The target is a type II toxin-antitoxin system RelE/ParE family toxin from Bacteroides.

Target sequence: MVKNISYTAEFTAEFKRLKKKYRSLEDDFLQLLKSLSENPIQGNSLPLQMRKVRMGIKSKGKGTRGGARVIIRYSIVDDILRFIYIYDKSEMGNVSTDFLSAILKEVDN

Starting nanobody, numbered sequentially along the chain: DVQLQASGGGSVQAGGSLRLSCVASQNIASFKSIGWYRQVPGSQRERVALIKKSVIEYAGSVEGRFTISRDNAKNSIYLQMNNLKPEDSAVYYCRAEKSSAYWGQGTQVTVSS

Folding the sequences together gives this model.
């Protein structure tokens, strides 16, 4: 179990928006959160020690390709799991490294 | 000098909910951090939930059950505690940091089996 869990303002805002769109989102995220709390080294590596993790969205329905993508960063030294951003794969294909880097600059302040 | 007034503690059975409130004497938007710690007798105070400028942080042991929020207009923060467990029993303190750290007086939470 990770010692601390952190959410950026950008993650929180987008999560709230997606929660209005998908009634299952909170339950879907709680399942992912449990998995990541037990094993934070998952998903595809990104620059700046971030990782991209897939998350299914149950209420998105049959035939929908992919669910959400969740951008995390885990500090093994501090044992902190940080949720950097979340996005709906149907709304956007990817997020830029520049955008994620700007978020990370605010986290360390 | 910042003054903090915590309230909302009480006794509940396991699985129950409580909502803690903390009112600050100054505009909470100017703080580096504000949040909740808890302490059982004989232990150090442990961080529960904290609002910082760019992030919200939780202890892993409360994530998914506790939610911190703020109301800047009322200079207040809240801790919604759901699915309470006996191990959540403690004195809960609000803490703010500006140039130095400031503590509220604490409010007792008791969760019985």
């Amino acid at each position: 179990m990770v010692k601390n869990i952190s959410y950026t303002a950008e993650f929180t805002a987008e999560f709230k928006r997606l929660k209005k769109k998908y009634r299952s989102l909170e339950d879907d995220f709680l399942q992912l959160l449990k998995s990541l709390s037990e094993n934070p080294i998952q998903g595809n590596s990104l620059p700046l020690q971030m990782r991209k993790v897939r998350m299914g969205i149950k209420s998105k329905g049959k035939g929908t390709r992919g669910g959400a993508r969740v951008i995390i960063r885990y500090s093994i030294v501090d044992d902190i799991l940080r949720f950097i951003y979340i996005y709906d794969k149907s709304e956007m294909g990817n997020v830029s490294t520049d955008f994620l880097s700007a978020i990370l600059k605010e986290v360390d302040n | 000098d910042v003054q903090l007034q915590a309230s909302g503690g009480g006794s509940v059975q396991a699985g129950g909910s409580l909502r803690l409130s903390c009112v600050a004497s100054q505009n909470i938007a100017s703080f580096k951090s504000i949040g909740w710690y808890r302490q059982v007798p004989g232990s150090q105070r442990e961080r529960v939930a904290l609002i910082k400028k760019s992030v919200i942080e939780y202890a892993g042991s409360v994530e998914g059950r506790f939610t911190i929020s703020r109301d800047n207009a009322k200079n207040s923060i809240y801790l919604q505690m759901n699915n309470l467990k006996p191990e959540d029993s403690a004195v809960y303190y609000c803490r703010a940091e500006k140039s130095s750290a400031y503590w509220g007086q604490g409010t007792q939470v008791t969760v019985s089996s």

Every structure and binding effect we discuss is computed rather than measured.

## Design 1: V55A and Y58D

For binding to the target, V55A with Y58D is predicted to be severely detrimental. In the starting nanobody, our first incumbent, both residues sit in CDR2. Val55 rests against target Tyr7 and Val107, while Tyr58 leans on Tyr7 and hydrogen-bonds, backbone to backbone, with target Ile5. The variant has no reliable pose. Losing hydrophobic surface probably hurts, though we cannot apportion the blame.

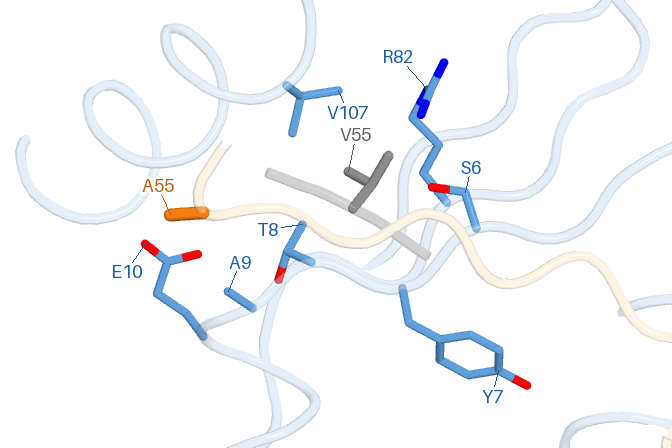
V55A laid onto the incumbent's pose near target Tyr7 and Val107, with the old side chain gray, the new one orange and target residues blue. The close-ups each come from a single predicted structure, whose polar contacts are dashed; the description keeps to bonds found in a majority of the models.

## Design 2: S54T and I56F

We change two CDR2 residues with S54T and I56F, and what follows for predicted binding is impairment. Ser54 lies against target Glu106 and hydrogen-bonds to its backbone; Thr54 still bonds to that residue but loses the packing. The backbone bonds from binder position 54 to target Ala9, and from 56 to target Tyr7, survive. Either mutation could be responsible.

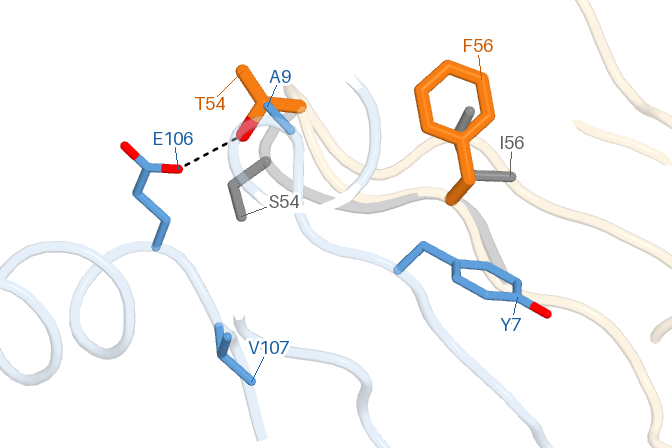
S54T and I56F beside target Tyr7, Ala9 and Glu106.

## Design 3: E57Y

In simulations of the complex, the E57Y variant is predicted to bind more favorably than the incumbent, and replaces it. Glu57, in CDR2, touches target Ser6 and forms a salt bridge with Arg82. Tyrosine gives up that bridge, keeps Ser6 and reaches target Ile80, while binder Ser54 loses its hold on Ala9 and Glu106. Covering a hydrophobic strand residue with a ring is apparently worth more than the interactions surrendered.

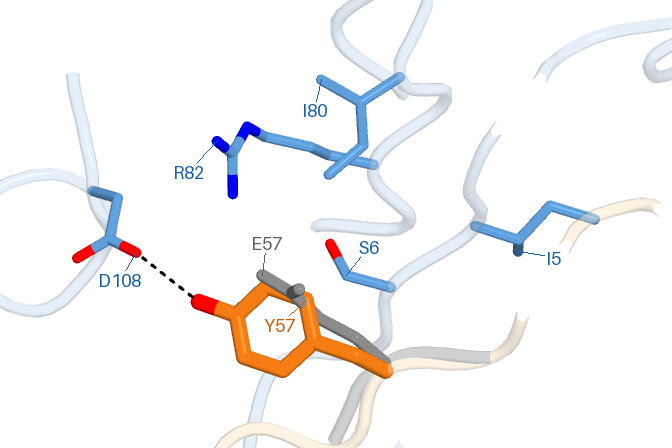
E57Y with target Ser6, Ile80 and Arg82.

## Design 4: S54F

S54F is predicted to be highly detrimental to binding. By now Ser54 only grazes target Tyr7, Thr8 and Ala9, yet with phenylalanine the complex has no dependable pose. A lightly engaged residue may still have little room around it.

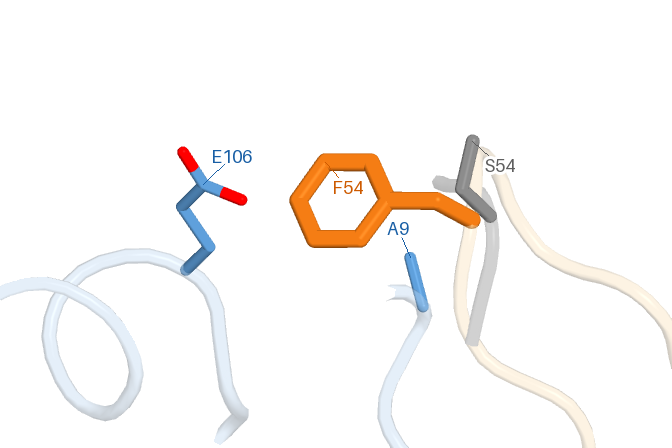
S54F laid onto the incumbent's pose near target Ala9 and Glu106.

## Design 5: I56F

Now we make I56F alone, and the computed result is weaker binding. Both isoleucine and phenylalanine hold the backbone bond to target Tyr7, and the ring adds no steady contact. The contacts leave the loss unexplained, but this mutation may have contributed in design 2 as well.

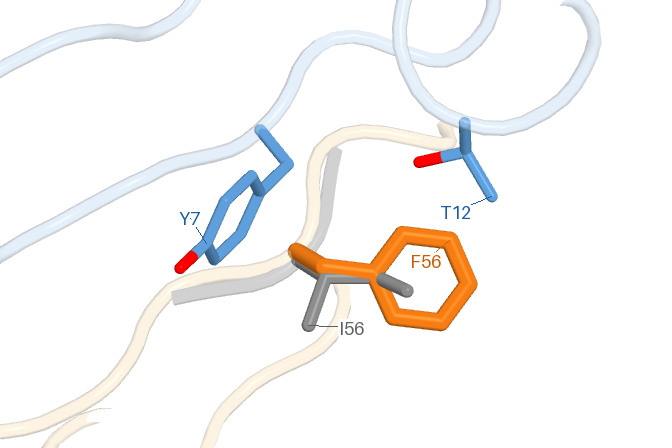
I56F beside target Tyr7 and Thr12.

## Design 6: Y58R

In the modelled complex, the Y58R variant binds far less favorably than the incumbent. Arginine keeps both the backbone bond to target Ile5 and the contact with Tyr7. The difference presumably lies in chemistry: a flexible, charged chain is a poor substitute for a ring in these largely nonpolar surroundings.

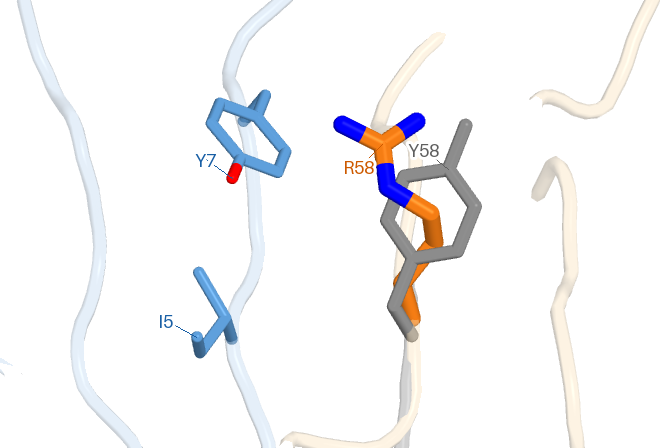
Y58R with target Ile5 and Tyr7.

## Design 7: S100T

For predicted binding, S100T is essentially neutral, so the incumbent stays. This position is in CDR3, and neither serine nor threonine makes lasting contact with the target. The extra methyl group seems to have nothing to act on.

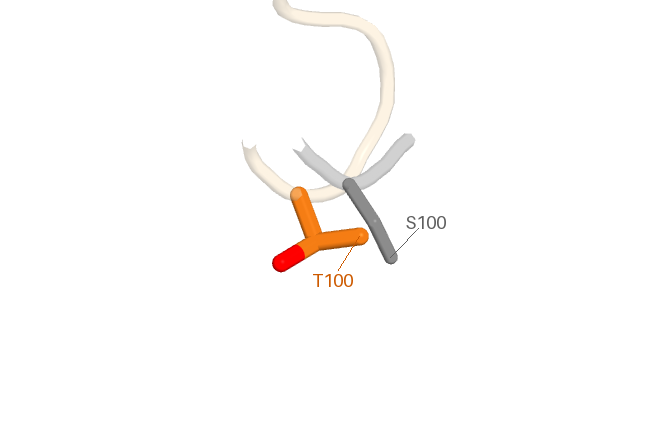
S100T, with no target residue close enough to draw.

## Design 8: I56T

We alter the binder by I56T, and the expected effect is stronger binding, giving us a new incumbent. The backbone bond to target Tyr7 is unchanged, so contacts offer no explanation. Threonine retains the beta-branching that suits an extended backbone, and being smaller and more polar, it may better suit a partly exposed site.

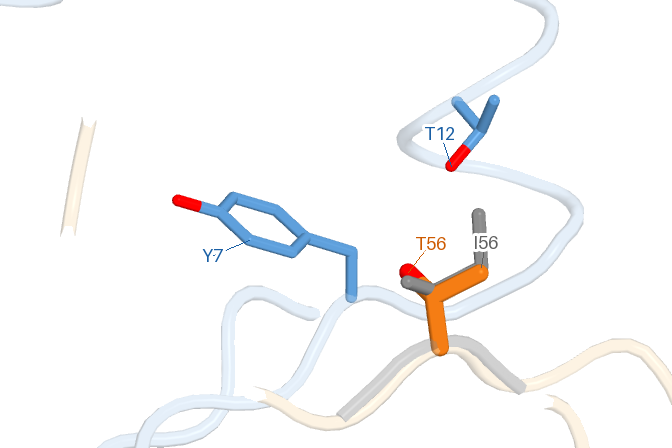
I56T beside target Tyr7 and Thr12.

## Design 9: A59P

In simulations, the A59P variant is predicted to bind more favorably than the incumbent, and we carry it forward. At this end of CDR2, alanine and proline alike just brush target Lys3 and Asn4. Proline restricts the backbone, so it may steady the segment between binder residues 58 and 60, which pair with target Ile5 and Lys3.

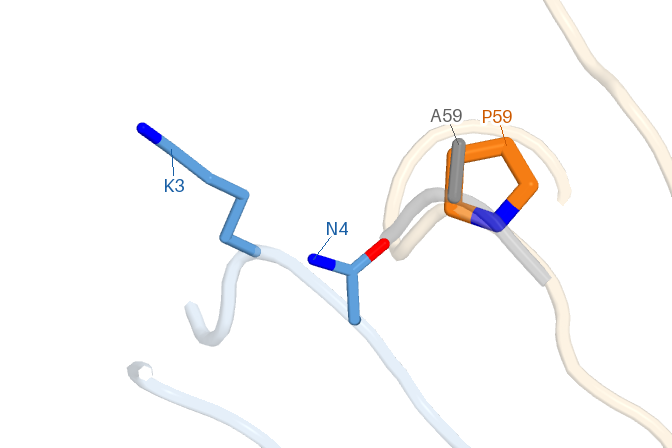
A59P near target Lys3 and Asn4.

## Design 10: T56W

T56W is predicted to be detrimental to binding. Tryptophan keeps threonine's backbone bond to target Tyr7 and adds packing against Tyr7, Ala9 and Thr12, while binder Ser54 regains its backbone bond to Ala9. So more contact need not mean a better design. Taken with phenylalanine, this suggests that large rings fit awkwardly here.

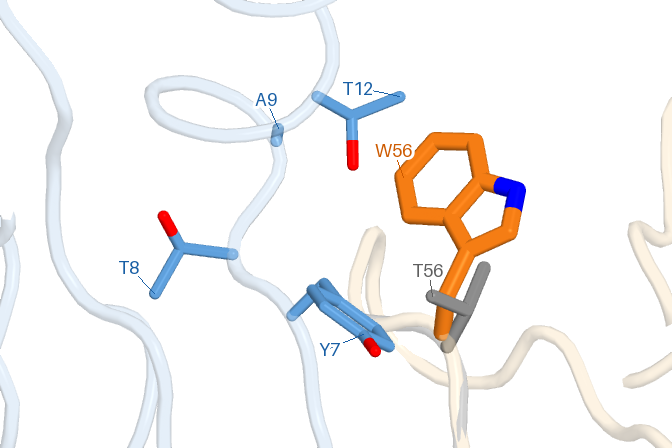
T56W with target Tyr7, Ala9 and Thr12.

## Design 11: K53N and Y57K

The binder takes K53N and Y57K together, and predicted binding suffers badly. In the incumbent, Lys53 of CDR2 skims target Glu106 and Asp108, and Tyr57 covers Ser6 and Ile80. The variant cannot be placed with confidence. Removing a positive charge near acidic residues could hurt, as could replacing the ring with a charge, and this pair cannot separate the two.

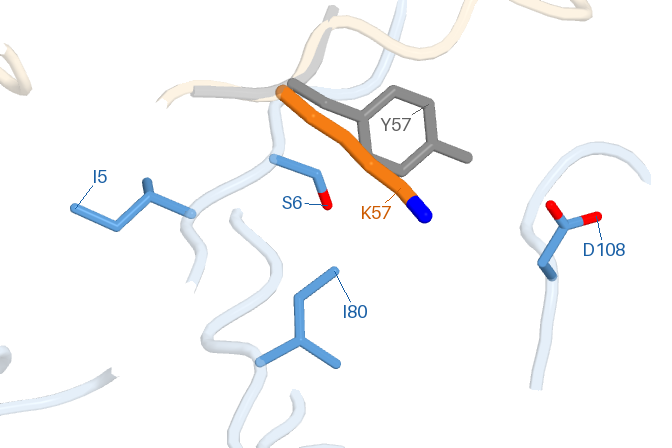
Y57K laid onto the incumbent's pose near target Ser6 and Ile80.

## Design 12: P59L

In the computed complex, the P59L variant binds much less favorably than the incumbent. Leucine, like proline, has only glancing contact with target Lys3 and Asn4. Binder framework residue Glu63 gains packing against target Ile5 and Tyr7 and a hydrogen bond to Tyr7, evidently without compensating. The loss fits the idea that proline contributes through backbone shape.

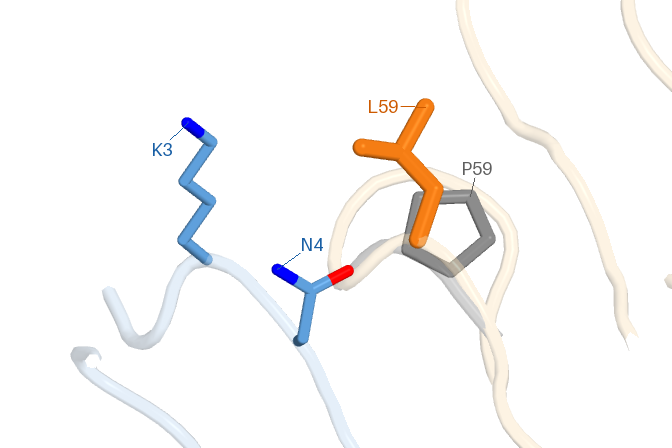
P59L near target Lys3 and Asn4.

## Design 13: Y57W

For binding, Y57W is predicted to be strongly detrimental. Where tyrosine sits against target Ser6 and Ile80, tryptophan loses Ile80 and merely grazes Asn4, Ile5 and Ser6, and the binder shifts position. Being aromatic is not enough; the double ring is probably the wrong size or shape.

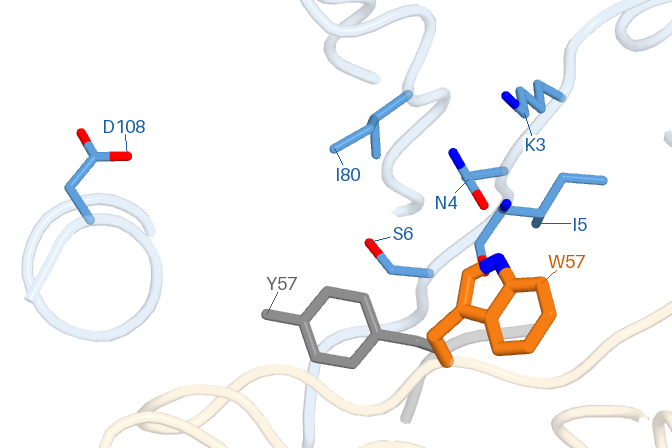
Y57W with target Asn4, Ile5, Ser6 and Ile80.

## Design 14: V55I and Y58F

We introduce V55I with Y58F, and what follows for modelled binding is enhancement, making this the incumbent. Val55 has been only loosely touching target Ser6, Tyr7 and Glu106, whereas Ile55 settles against Val107. Phe58 preserves the backbone bond to Ile5 and the packing on Tyr7, so the hydroxyl looks dispensable. Binder Lys53 also gains a hydrogen bond to the backbone of target Asn109. A snugger hydrophobic fit is plausible, but neither mutation can claim the credit alone.

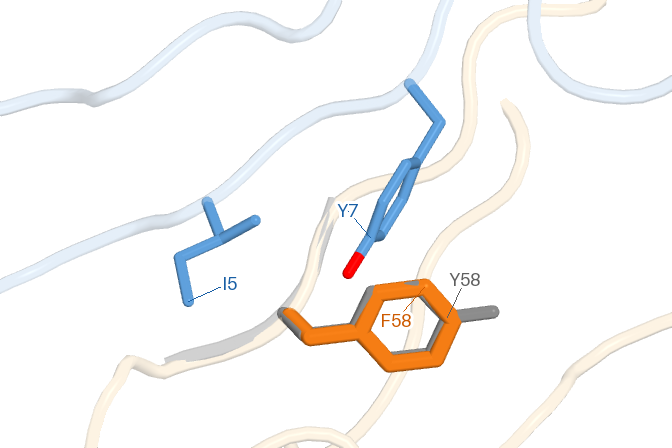
Y58F with target Ile5 and Tyr7.

## Design 15: K53Y and F58A

In simulations, the variant carrying K53Y and F58A is predicted to bind far less favorably than the incumbent. It gives up the lysine that bonds to target Asn109 and the ring that rests on Tyr7, and no trustworthy pose emerges. Losing the ring would echo design 6, though either mutation may contribute.

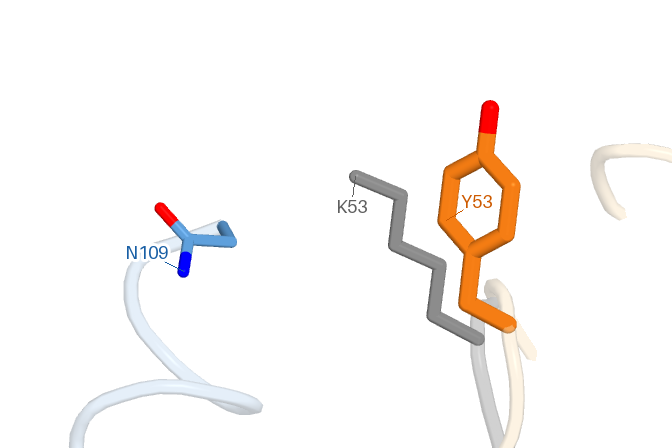
K53Y laid onto the incumbent's pose near target Asn109.

## Design 16: I55Y

I55Y is expected to be very detrimental to binding. Tyrosine keeps isoleucine's contact with target Val107, spreads onto Thr8 and Glu106, and hydrogen-bonds to the Glu106 backbone. Binder Thr56 also gains a backbone hydrogen bond to target Ser6. These additions do not explain the decline; perhaps the ring crowds the space between the target's strand and helix.

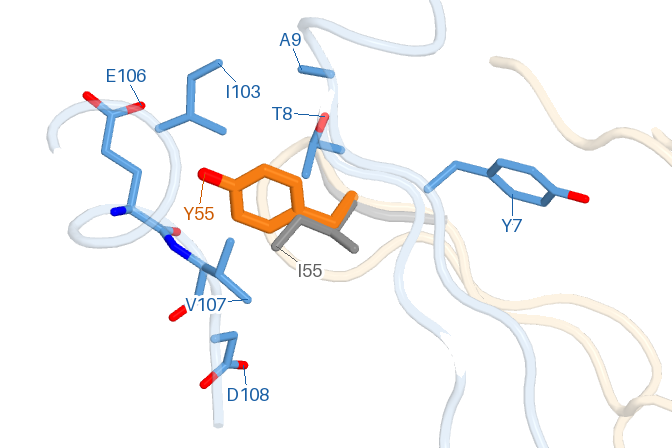
I55Y with target Thr8, Glu106 and Val107.

## Design 17: Y57R

We change the binder by Y57R, and the prediction is severe impairment. The ring that covers target Ser6 and Ile80 is gone, and no convincing pose remains. Arginine would bring a positive charge near target Arg82, so repulsion may compound the lost packing, as it might with lysine in design 11.

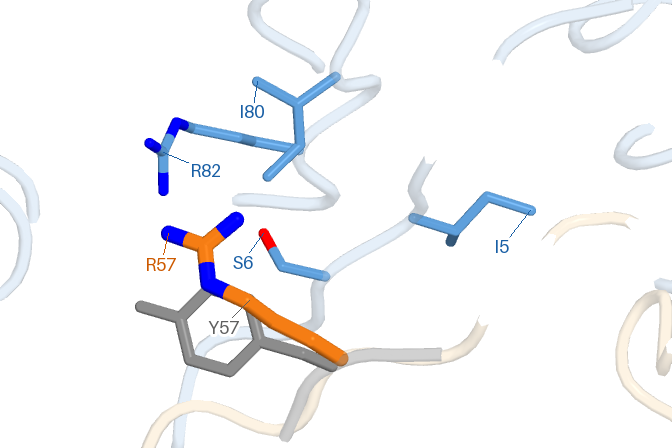
Y57R laid onto the incumbent's pose near target Ser6, Ile80 and Arg82.

## What this target wants

The best design is design 14, carrying V55I, I56T, E57Y, Y58F and A59P. It is predicted to bind far more favorably than the starting nanobody, with a confidently modelled interface.

Final sequence: DVQLQASGGGSVQAGGSLRLSCVASQNIASFKSIGWYRQVPGSQRERVALIKKSITYFPGSVEGRFTISRDNAKNSIYLQMNNLKPEDSAVYYCRAEKSSAYWGQGTQVTVSS

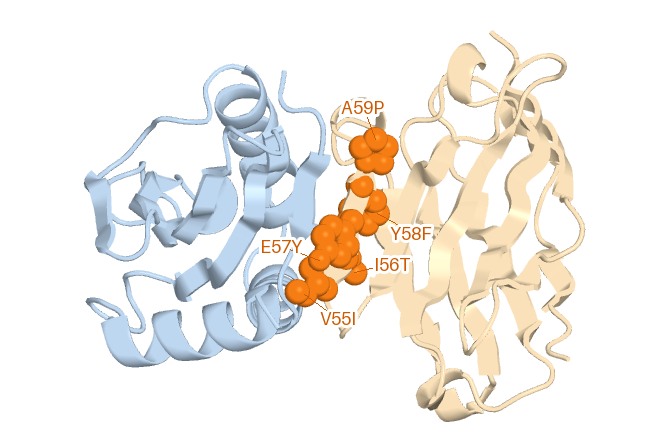
The whole final complex, with the target pale blue, the binder pale orange and side chains that differ from the start as orange spheres.

The predictions favor a binder that runs CDR2 alongside the target's N-terminal strand, with the backbones of Thr56, Phe58 and framework Gly60 bonding to target Tyr7, Ile5 and Lys3.

Around that pairing, they favor a branched aliphatic residue at binder position 55 against target Val107, a small threonine at 56, tyrosine at 57 over target Ser6 and Ile80, a phenyl ring at 58 against target Tyr7, and proline at 59. Lys53, reaching target Asn109, seems worth keeping, although it is never changed alone.

They disfavor aromatic rings at binder positions 54, 55 and 56, tryptophan at 57, arginine at 57 or 58, and leucine at 59. On this target, side chains that fit the backbone pairing appear to matter more than added contacts.